User: What surface does this antibody Fv cover on its target, a Pseudomonas histidine-containing phosphotransfer (HPt) domain protein?

Target: MSGLKLIDEAVLERLAAETSNAMLERMINMFVLEAQRRMDAMLGKLAEMDCHGVEDEAHTLKSNAATFGANQLSALARELELACKRLDKERVAQLLPETEETLQETLAVYRQRFNIKQSA

Starting Fv: VH: QVQLKESGPGILQPSQTLSLTCSFSGFSFRPDDDAISWIRQPSGKGLEWLAHIWSDDDKSYNPSLKSRLKISKDTSNNQVFLKITSVDTADTATYYCVQPKGSYWGQGTSVTVSS VL: DIVLTQSPGSLAVSLGQRATISCRASESLNEYIEYYVHWYQQKPGQPPKLLIYRNDIRASGIPDRFSGSGSRTDFTLTINPVEADDVATYYCQQLDFVQMTFGAGTKLEIK

In silico complex, binder last:
């Protein structure tokens, strides 16, 4: 985690240049909503002792976070995925609070920089 | 159809070791993330979780009781076991085995520790 | 460690009225996690029966007069309308792979 940016601005600039500012804003809106839904789903899967379900959500969050430059969040999601593959329930339970905290910090940066629709 | 049945000694003396067996059917204890839990309930009181065991033999215990608890399994016979050492009258309860993922509960087995 | 505080410890409700049972999780080491709560009904001589899982999803076969709500640390089970068959003790429960925690229970009686 040391040395990783919360948000890699160069990734966002490249995405805007490859598409448009309006398209990037739309993509970030979808990412913000989906990332929160995946976090909630991981907590629900944990409450049902579904380690495989947590693994699946972490895998997708890892890829989506990387796509939008959320490098700290992506790294934590990777650690979560690996802990689930090992069936390391104690490690998963330790990583989830850290992942939630980093998610909220990450989404706050996106909400500050983009016009984000509030979750219903 | 998932079924669980507890068995135990019924009555034992203080300082003895309580040995409980959970026999189950209707699901495979495969190396996915299936688990069996032990929960107890003193008469007229609330529910207290004791331990989990997963199919990969990972275990967790109630921290306040951990030094007295040992959970194990025999996968080939579809059984899970719980031992509680150094029992006293506070261990008098109905003991349940549970598959938490599907919320399947056994009928429970009554254990009395008589002084 | 999470503590689940149920209130009230007991309540008496007239047939046809609403019963409301509260479960509050302590805000201790996991202020950043919003844990899910499950609700159980237990009648004398029987094991607990799942009513509501993950805060607000009714288990299979549970009538819609049982509902759950809440988030973060405050959770509610609502029974509306109360019927005679609902006389039981109700428990909230939380699980996180590693530990399972129950509230102390709420006994429902008919006036």
């Amino acid at each position: 985690m040391s040395g990783l940016k919360l948000i890699d601005e160069a990734v966002l600039e490249r995405l805007a240049a490859e598409t448009s500012n309006a398209m990037l804003e739309r993509m970030i809106n979808m990412f913000v909503l989906e990332a929160q839904r995946r976090m909630d789903a991981m907590l629900g899967k944990l409450a049902e002792m579904d380690c495989h379900g947590v693994e699946d959500e972490a895998h997708t969050l890892k890829s989506n976070a990387a796509t939008f430059g959320a490098n700290q969040l992506s790294a934590l999601a990777r650690e979560l995925e690996l802990a689930c593959k090992r069936l390391d329930k104690e490690r998963v339970a330790q990583l989830l609070p850290e992942t939630e905290e980093t998610l909220q910090e990450t989404l706050a940066v996106y909400r500050q920089r983009f016009n984000i629709k509030q979750s219903a | 159809q998932v079924q669980l049945k507890e068995s135990g000694p019924g009555i034992l003396q203080p300082s003895q070791t309580l040995s409980l067996t959970c026999s189950f059917s209707g699901f495979s204890f495969r190396p996915d993330d299936d688990a069996i839990s032990w929960i107890r309930q003193p008469s007229g009181k609330g529910l207290e979780w004791l331990a989990h065991i997963w199919s990969d033999d990972d275990k967790s215990y109630n921290p306040s009781l951990k030094s007295r608890l040992k959970i194990s399994k025999d996968t080939s016979n579809n059984q899970v076991f719980l031992k509680i050492t150094s029992v006293d009258t506070a261990d008098t309860a109905t003991y349940y085995c549970v598959q938490p993922k599907g919320s399947y509960w056994g009928q429970g087995t009554s254990v009395t520790v008589s002084s | 460690d999470i503590v689940l505080t149920q209130s009230p410890g007991s309540l008496a409700v007239s047939l046809g009225q609403r019963a409301t049972i509260s479960c509050r999780a302590s805000e201790s080491l996991n202020e950043y996690i919003e844990y899910y709560v499950h609700w159980y009904q237990q009648k004398p001589g029987q094991p607990p029966k799942l009513l509501i899982y993950r805060n607000d999803i009714r288990a299979s076969g549970i009538p819609d007069r049982f509902s759950g709500s809440g988030s973060r640390t405050d959770f509610t089970l609502t029974i509306n309308p109360v019927e005679a068959d609902d006389v039981a003790t109700y428990y909230c429960q939380q699980l996180d792979f590693v530990q399972m925690t129950f509230g102390a229970g709420t006994k429902l009686e008919i006036k």

Reply: It covers a mostly helical patch spanning roughly D40 to V54 and L87 to Q104, with M49, D50 and L87 in loops. Numbering is sequential along each chain, and residues without a VH or VL label are the target's. All structures and binding outcomes here come from computation, not experiment.

User: What about VL Y53F, D96T and V98Y? Framework residue VL Y53 grazes E48, while in CDR-L3, VL D96 rests on L46 and VL V98 on E90.

Reply: This candidate is expected to hurt binding badly. No reliable pose emerges. Tyrosine may be too bulky for the valine's place, but the three effects can't be separated. The starting design remains the template.

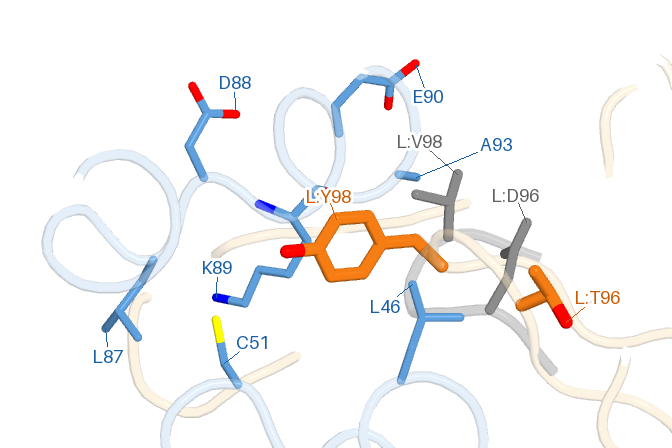
VL V98Y and D96T overlaid on the earlier pose near L46, K89 and E90, with old side chains gray, new ones orange and target residues blue. In every panel, a dashed line is a polar contact in that particular model; the text goes by what most predictions agree on, which may be fewer bonds.

User: And VH P100Y with VL R54H? The CDR-H3 proline touches M49, and the CDR-L2 arginine lies against G44 and salt-bridges E48.

Reply: The pair is expected to hurt greatly, and its placement is uncertain. Histidine, shorter and mostly neutral, probably can't sustain the salt bridge, and tyrosine may crowd M49.

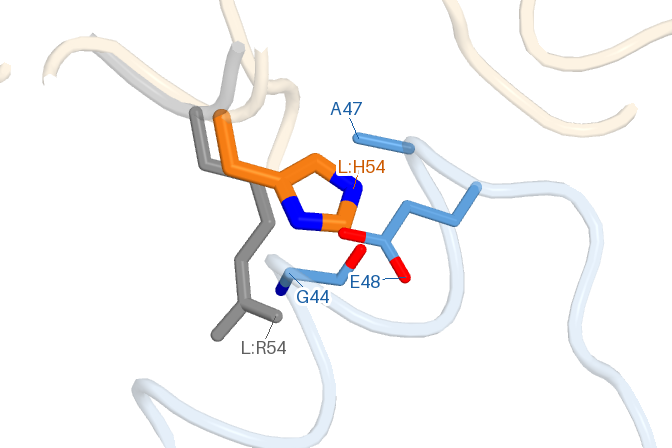
VL R54H overlaid on the earlier pose beside G44, A47 and E48.

User: Suppose VL Y53H accompanies VL Y36R? VL Y53 only brushes E48, but VL Y36 in CDR-L1 hydrogen-bonds to the D40 backbone and covers L43, G44 and A47.

Reply: That is expected to hurt severely, with no dependable pose. A flat ring plausibly suits this nonpolar stretch of helix better than a flexible, charged arginine.

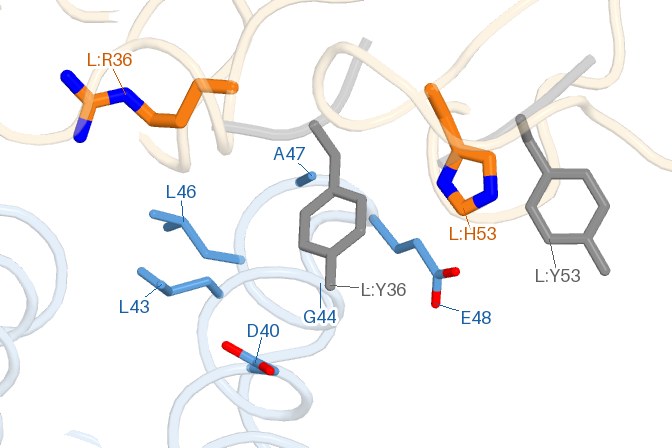
VL Y36R and Y53H near D40, L43, A47 and E48.

User: How do VH D56N, VL L95V and VL D96Y fare? The CDR-H2 aspartate touches L87 and salt-bridges K89. The leucine contacts A47 and M49, and VL D96 contacts L46.

Reply: They are expected to hurt a great deal. The model can't settle on a pose, so losing a charge pair and reshaping CDR-L3 are only suspects.

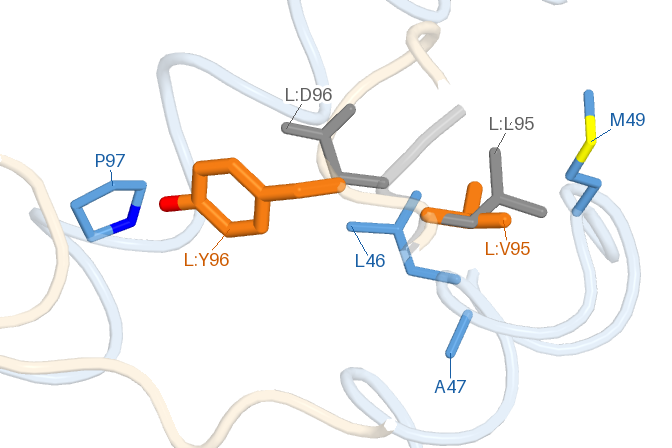
VL L95V and D96Y near L46, A47 and M49.

User: What if VH D56N comes with VH D33E and VL L95Y instead? VH D33, in CDR-H1, sits near the like-charged D50.

Reply: This too is expected to hurt heavily and has no trustworthy pose. Glutamate presumably preserves the repulsion, asparagine gives up the charge facing K89, and tyrosine may not fit beside M49. The template is unchanged.

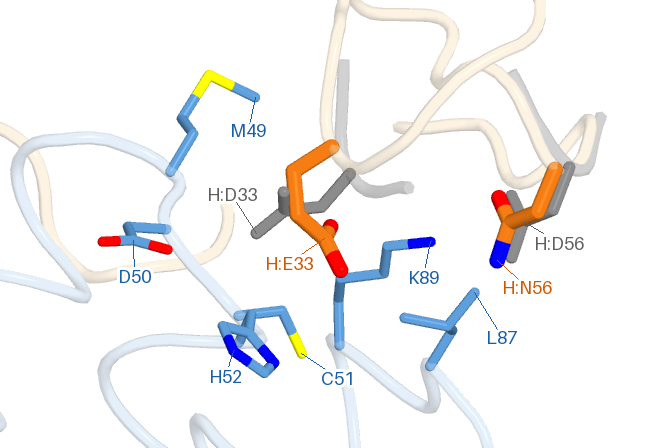
VH D33E and D56N overlaid on the earlier pose near D50, L87 and K89.

User: What about VH D33N, VH K101R and VL E34R? Besides that aspartate near D50, the lysine grazes E48 and D50, and the glutamate grazes L43.

Reply: These are expected to help, and the candidate becomes the template. VH N33 has no steady contact, but VH R101 salt-bridges D50. VL R34 touches L43 and bridges to D40 and E100, while VL N30 gains E101. Better charge matching with an acidic surface is the likely reason, though the credit can't be divided.

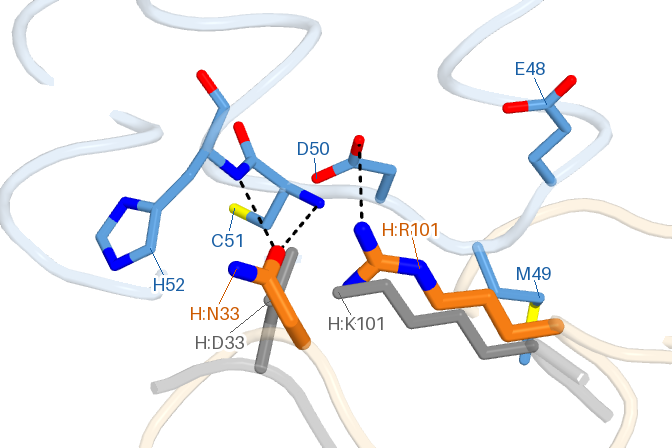
VH D33N and K101R near E48, M49 and D50.

User: And VL E31P, R34Q and R54K? VL E31 has no stable contact, VL R34 holds those two salt bridges, and VL R54 meets G44 and E48.

Reply: The set is expected to help and is carried forward. VL K54 keeps G44 and the E48 bridge, and VL P31 has no steady partner. VL Q34 retains only L43, and VL N30 loses E101. The contacts don't explain the gain, although proline might stiffen CDR-L1.

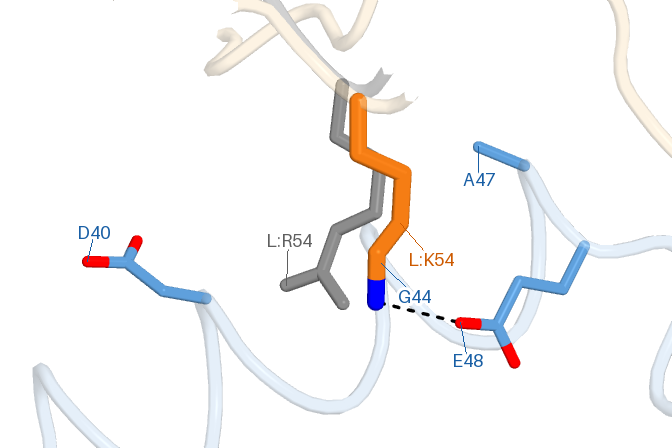
VL R54K beside G44, A47 and E48.

User: How about VH D32N, N33H and D56G? VH D32 now rests on L87, VH N33 skims M49 and D50, and VH D56 holds L87 and K89.

Reply: They are expected to hurt substantially, so the template stays. The pose shifts: VH H33 hydrogen-bonds to target D50 and target D56, VH N32 only grazes the surface, and VH G56 has no steady contact. VH W54 and VH D58 find new partners but stop packing against K89, and VH P100 leaves M49. The new bonds apparently don't repay those losses.

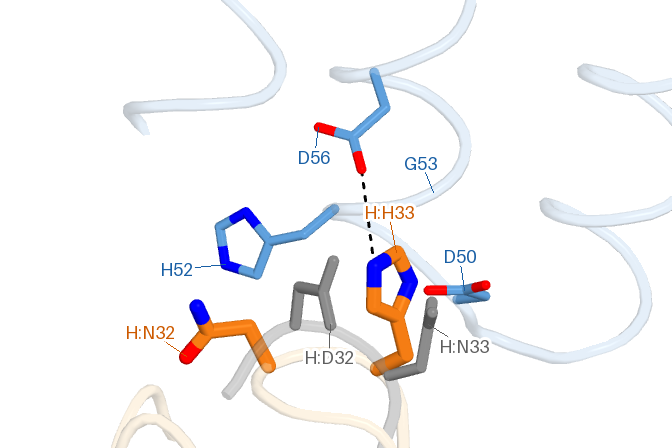
VH N33H and D32N near target D50, H52 and D56, with the old binder overlaid on the new pose.

User: What do VH A35V and VL I33Q do? The alanine hardly reaches M49, and the isoleucine lies on P97.

Reply: Together they are expected to help, giving a new template. VH V35 nestles against M49, and VL Q33 meets E100 with a backbone hydrogen bond. VL Y32 trades Q104 for L43, L46 and P97. Fuller nonpolar packing and a reseated CDR-L1 may both contribute.

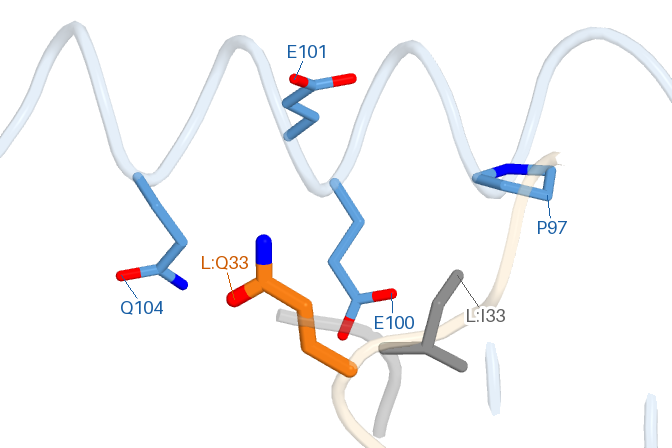
VL I33Q near P97, E100 and E101.

User: And VH W54A, VL H38I and VL F97I? The tryptophan covers M49 and K89, and the histidine hydrogen-bonds to the A47 backbone. The phenylalanine contacts L46, M49, D50, C51, V54, K89 and V92.

Reply: This is expected to hurt severely, leaving no credible pose. Smaller side chains probably leave gaps around M49, and isoleucine can't supply histidine's side-chain hydrogen bond.

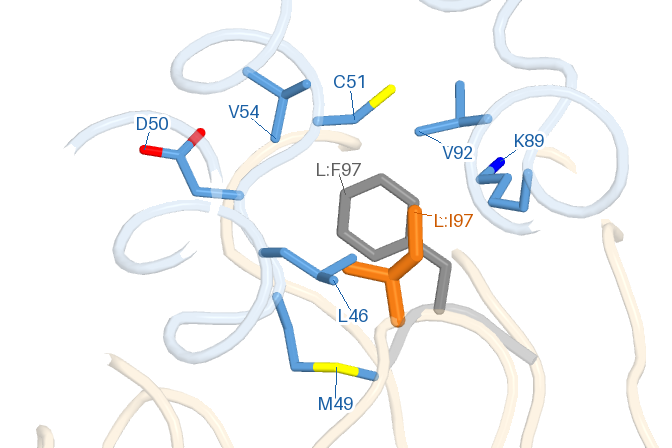
VL F97I overlaid on the earlier pose among L46, M49, V54 and V92.

User: What about VH N33M, VH D56N and VL Y53D? In this template, VH N33 hydrogen-bonds to the C51 backbone, VH D56 pairs with K89, and VL Y53 leans on E48.

Reply: The candidate is expected to hurt. VH M33 touches target H52 but loses the hydrogen bond, VH N56 keeps L87 without the salt bridge, and VL D53 lets go of E48, possibly repelled. VL Y32 also slides from L43 and L46 toward E101 and Q104. Any of these could account for the drop.

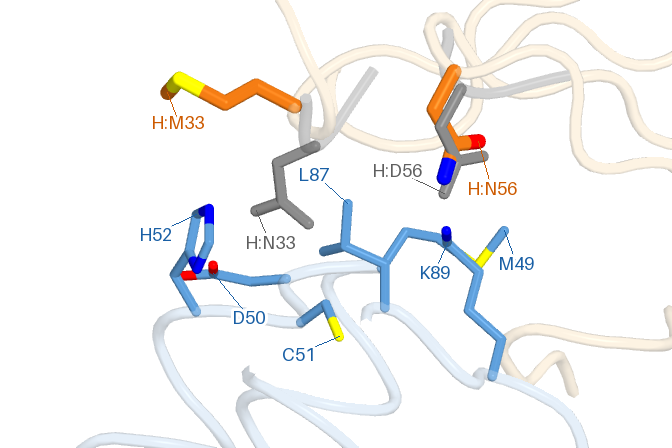
VH N33M and D56N near C51, target H52, L87 and K89.

User: Then VH D58S, VL Y32D and VL Y53E? VH D58 salt-bridges K89, VL Y32 covers L43, L46, L96 and P97, and VL Y53 touches E48.

Reply: These are expected to hurt a lot. The pose moves, none of the new residues holds a steady contact, and VL Q33 loses E100. Aspartate seems a poor substitute for a ring on a hydrophobic patch, and serine has no charge to offer K89.

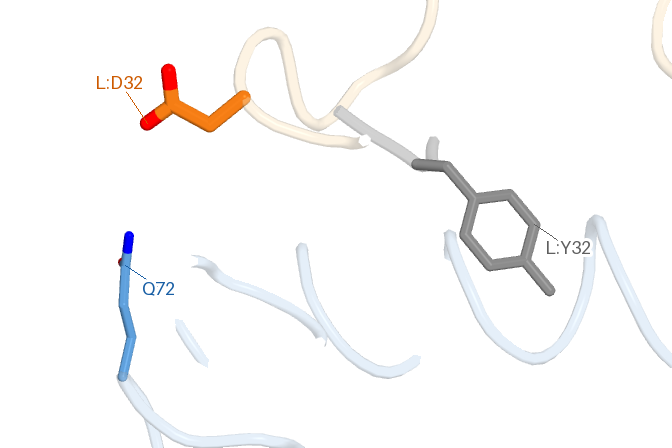
VL Y32D with Q72, the old binder overlaid on the new pose.

User: What if VH D58T joins VL N30E and D96S? The old residues contact K89, P97 and L46, respectively.

Reply: That is expected to hurt sharply. VH T58 still touches K89 but forms no salt bridge. VL E30 loses P97, VL S96 only skims L46 and M49, and VL Y32 leaves L46. The lost charge pair and looser cover over L46 are plausible causes.

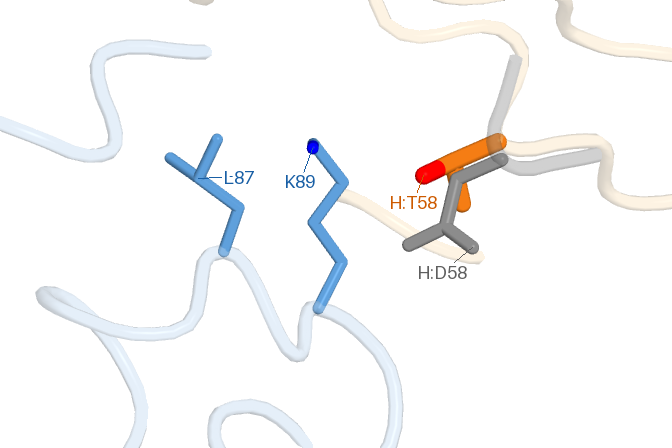
VH D58T beside L87 and K89.

User: How about VL K54R with L95N? The lysine touches G44 and A47 and salt-bridges E48, while the leucine lies against M49.

Reply: The pair is expected to hurt. VL R54 keeps the bridge but loses A47, and VL N95 keeps M49 and adds a hydrogen bond to the A47 backbone. VL Y32 leaves L43, L46 and P97 for E101 and Q104, which may outweigh that bond. Neither replacement is isolated.

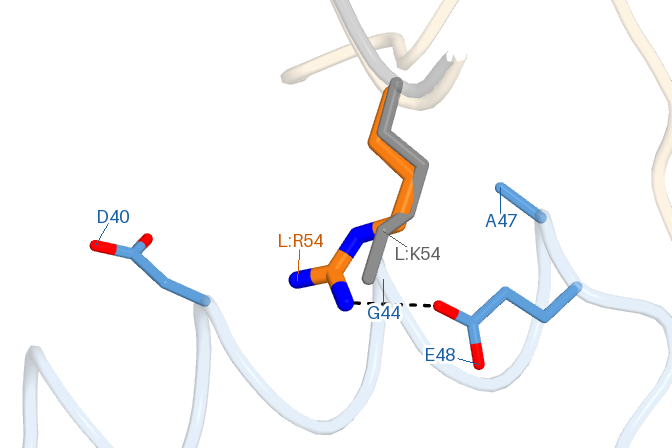
VL K54R near G44, A47 and E48.

User: And VH D58G, VH R101V and VL L95F? The aspartate bridges to K89, the arginine bridges to D50, and the leucine contacts M49.

Reply: They are expected to hurt greatly, and no convincing pose appears. Removing both salt bridges is a likely cause, and phenylalanine may crowd M49.

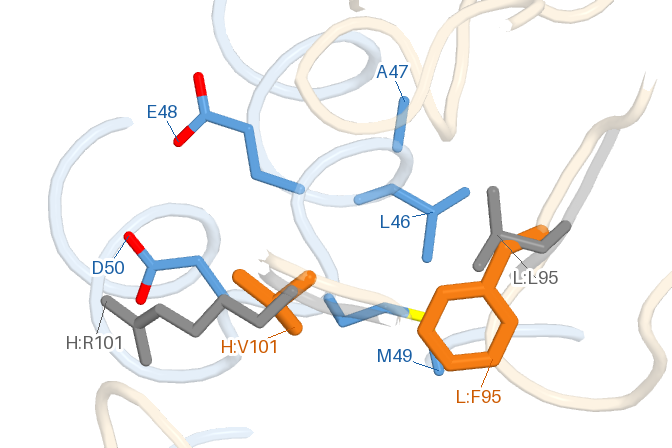
VL L95F and VH R101V overlaid on the earlier pose near A47, M49 and D50.

User: Which design comes out best, and what does this target want?

Reply: The best is the template carrying VH D33N, A35V and K101R with VL E31P, I33Q, E34Q and R54K. Its modelled interface is confident, and it is predicted to bind far better than the start.

Final Fv: VH: QVQLKESGPGILQPSQTLSLTCSFSGFSFRPDNDVISWIRQPSGKGLEWLAHIWSDDDKSYNPSLKSRLKISKDTSNNQVFLKITSVDTADTATYYCVQPRGSYWGQGTSVTVSS VL: DIVLTQSPGSLAVSLGQRATISCRASESLNPYQQYYVHWYQQKPGQPPKLLIYKNDIRASGIPDRFSGSGSRTDFTLTINPVEADDVATYYCQQLDFVQMTFGAGTKLEIK

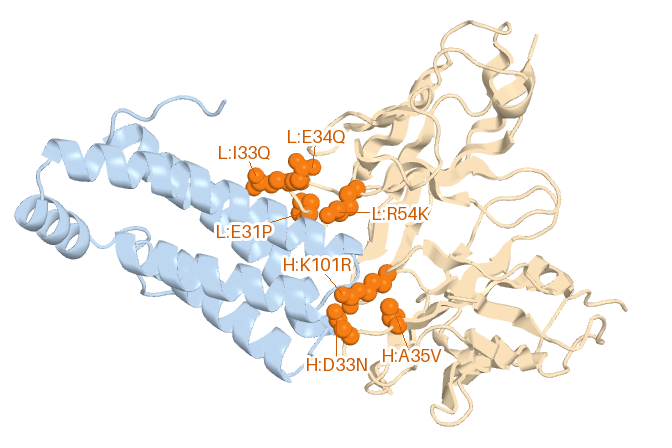
The whole final complex, with the target pale blue, the binder pale orange and side chains that differ from the start as orange spheres.

The predictions favor enclosing M49 with aromatic VH W54 and VL F97 and smaller nonpolar VH V35, VH P100 and VL L95. They favor tyrosines at VL 32 and 36 over the patch around L43, with VL H38 and VL Q33 supplying hydrogen bonds at A47 and E100. Charges do best when matched locally: VH D56 and VH D58 for K89, VH R101 for D50, VL K54 for E48, and neutral asparagine at VH 33.

They disfavor stripping those rings or charge pairs, placing acids near E48 or D50, and replacing the leucine at VL 95. Every candidate combines replacements, so each preference for a single position remains an inference.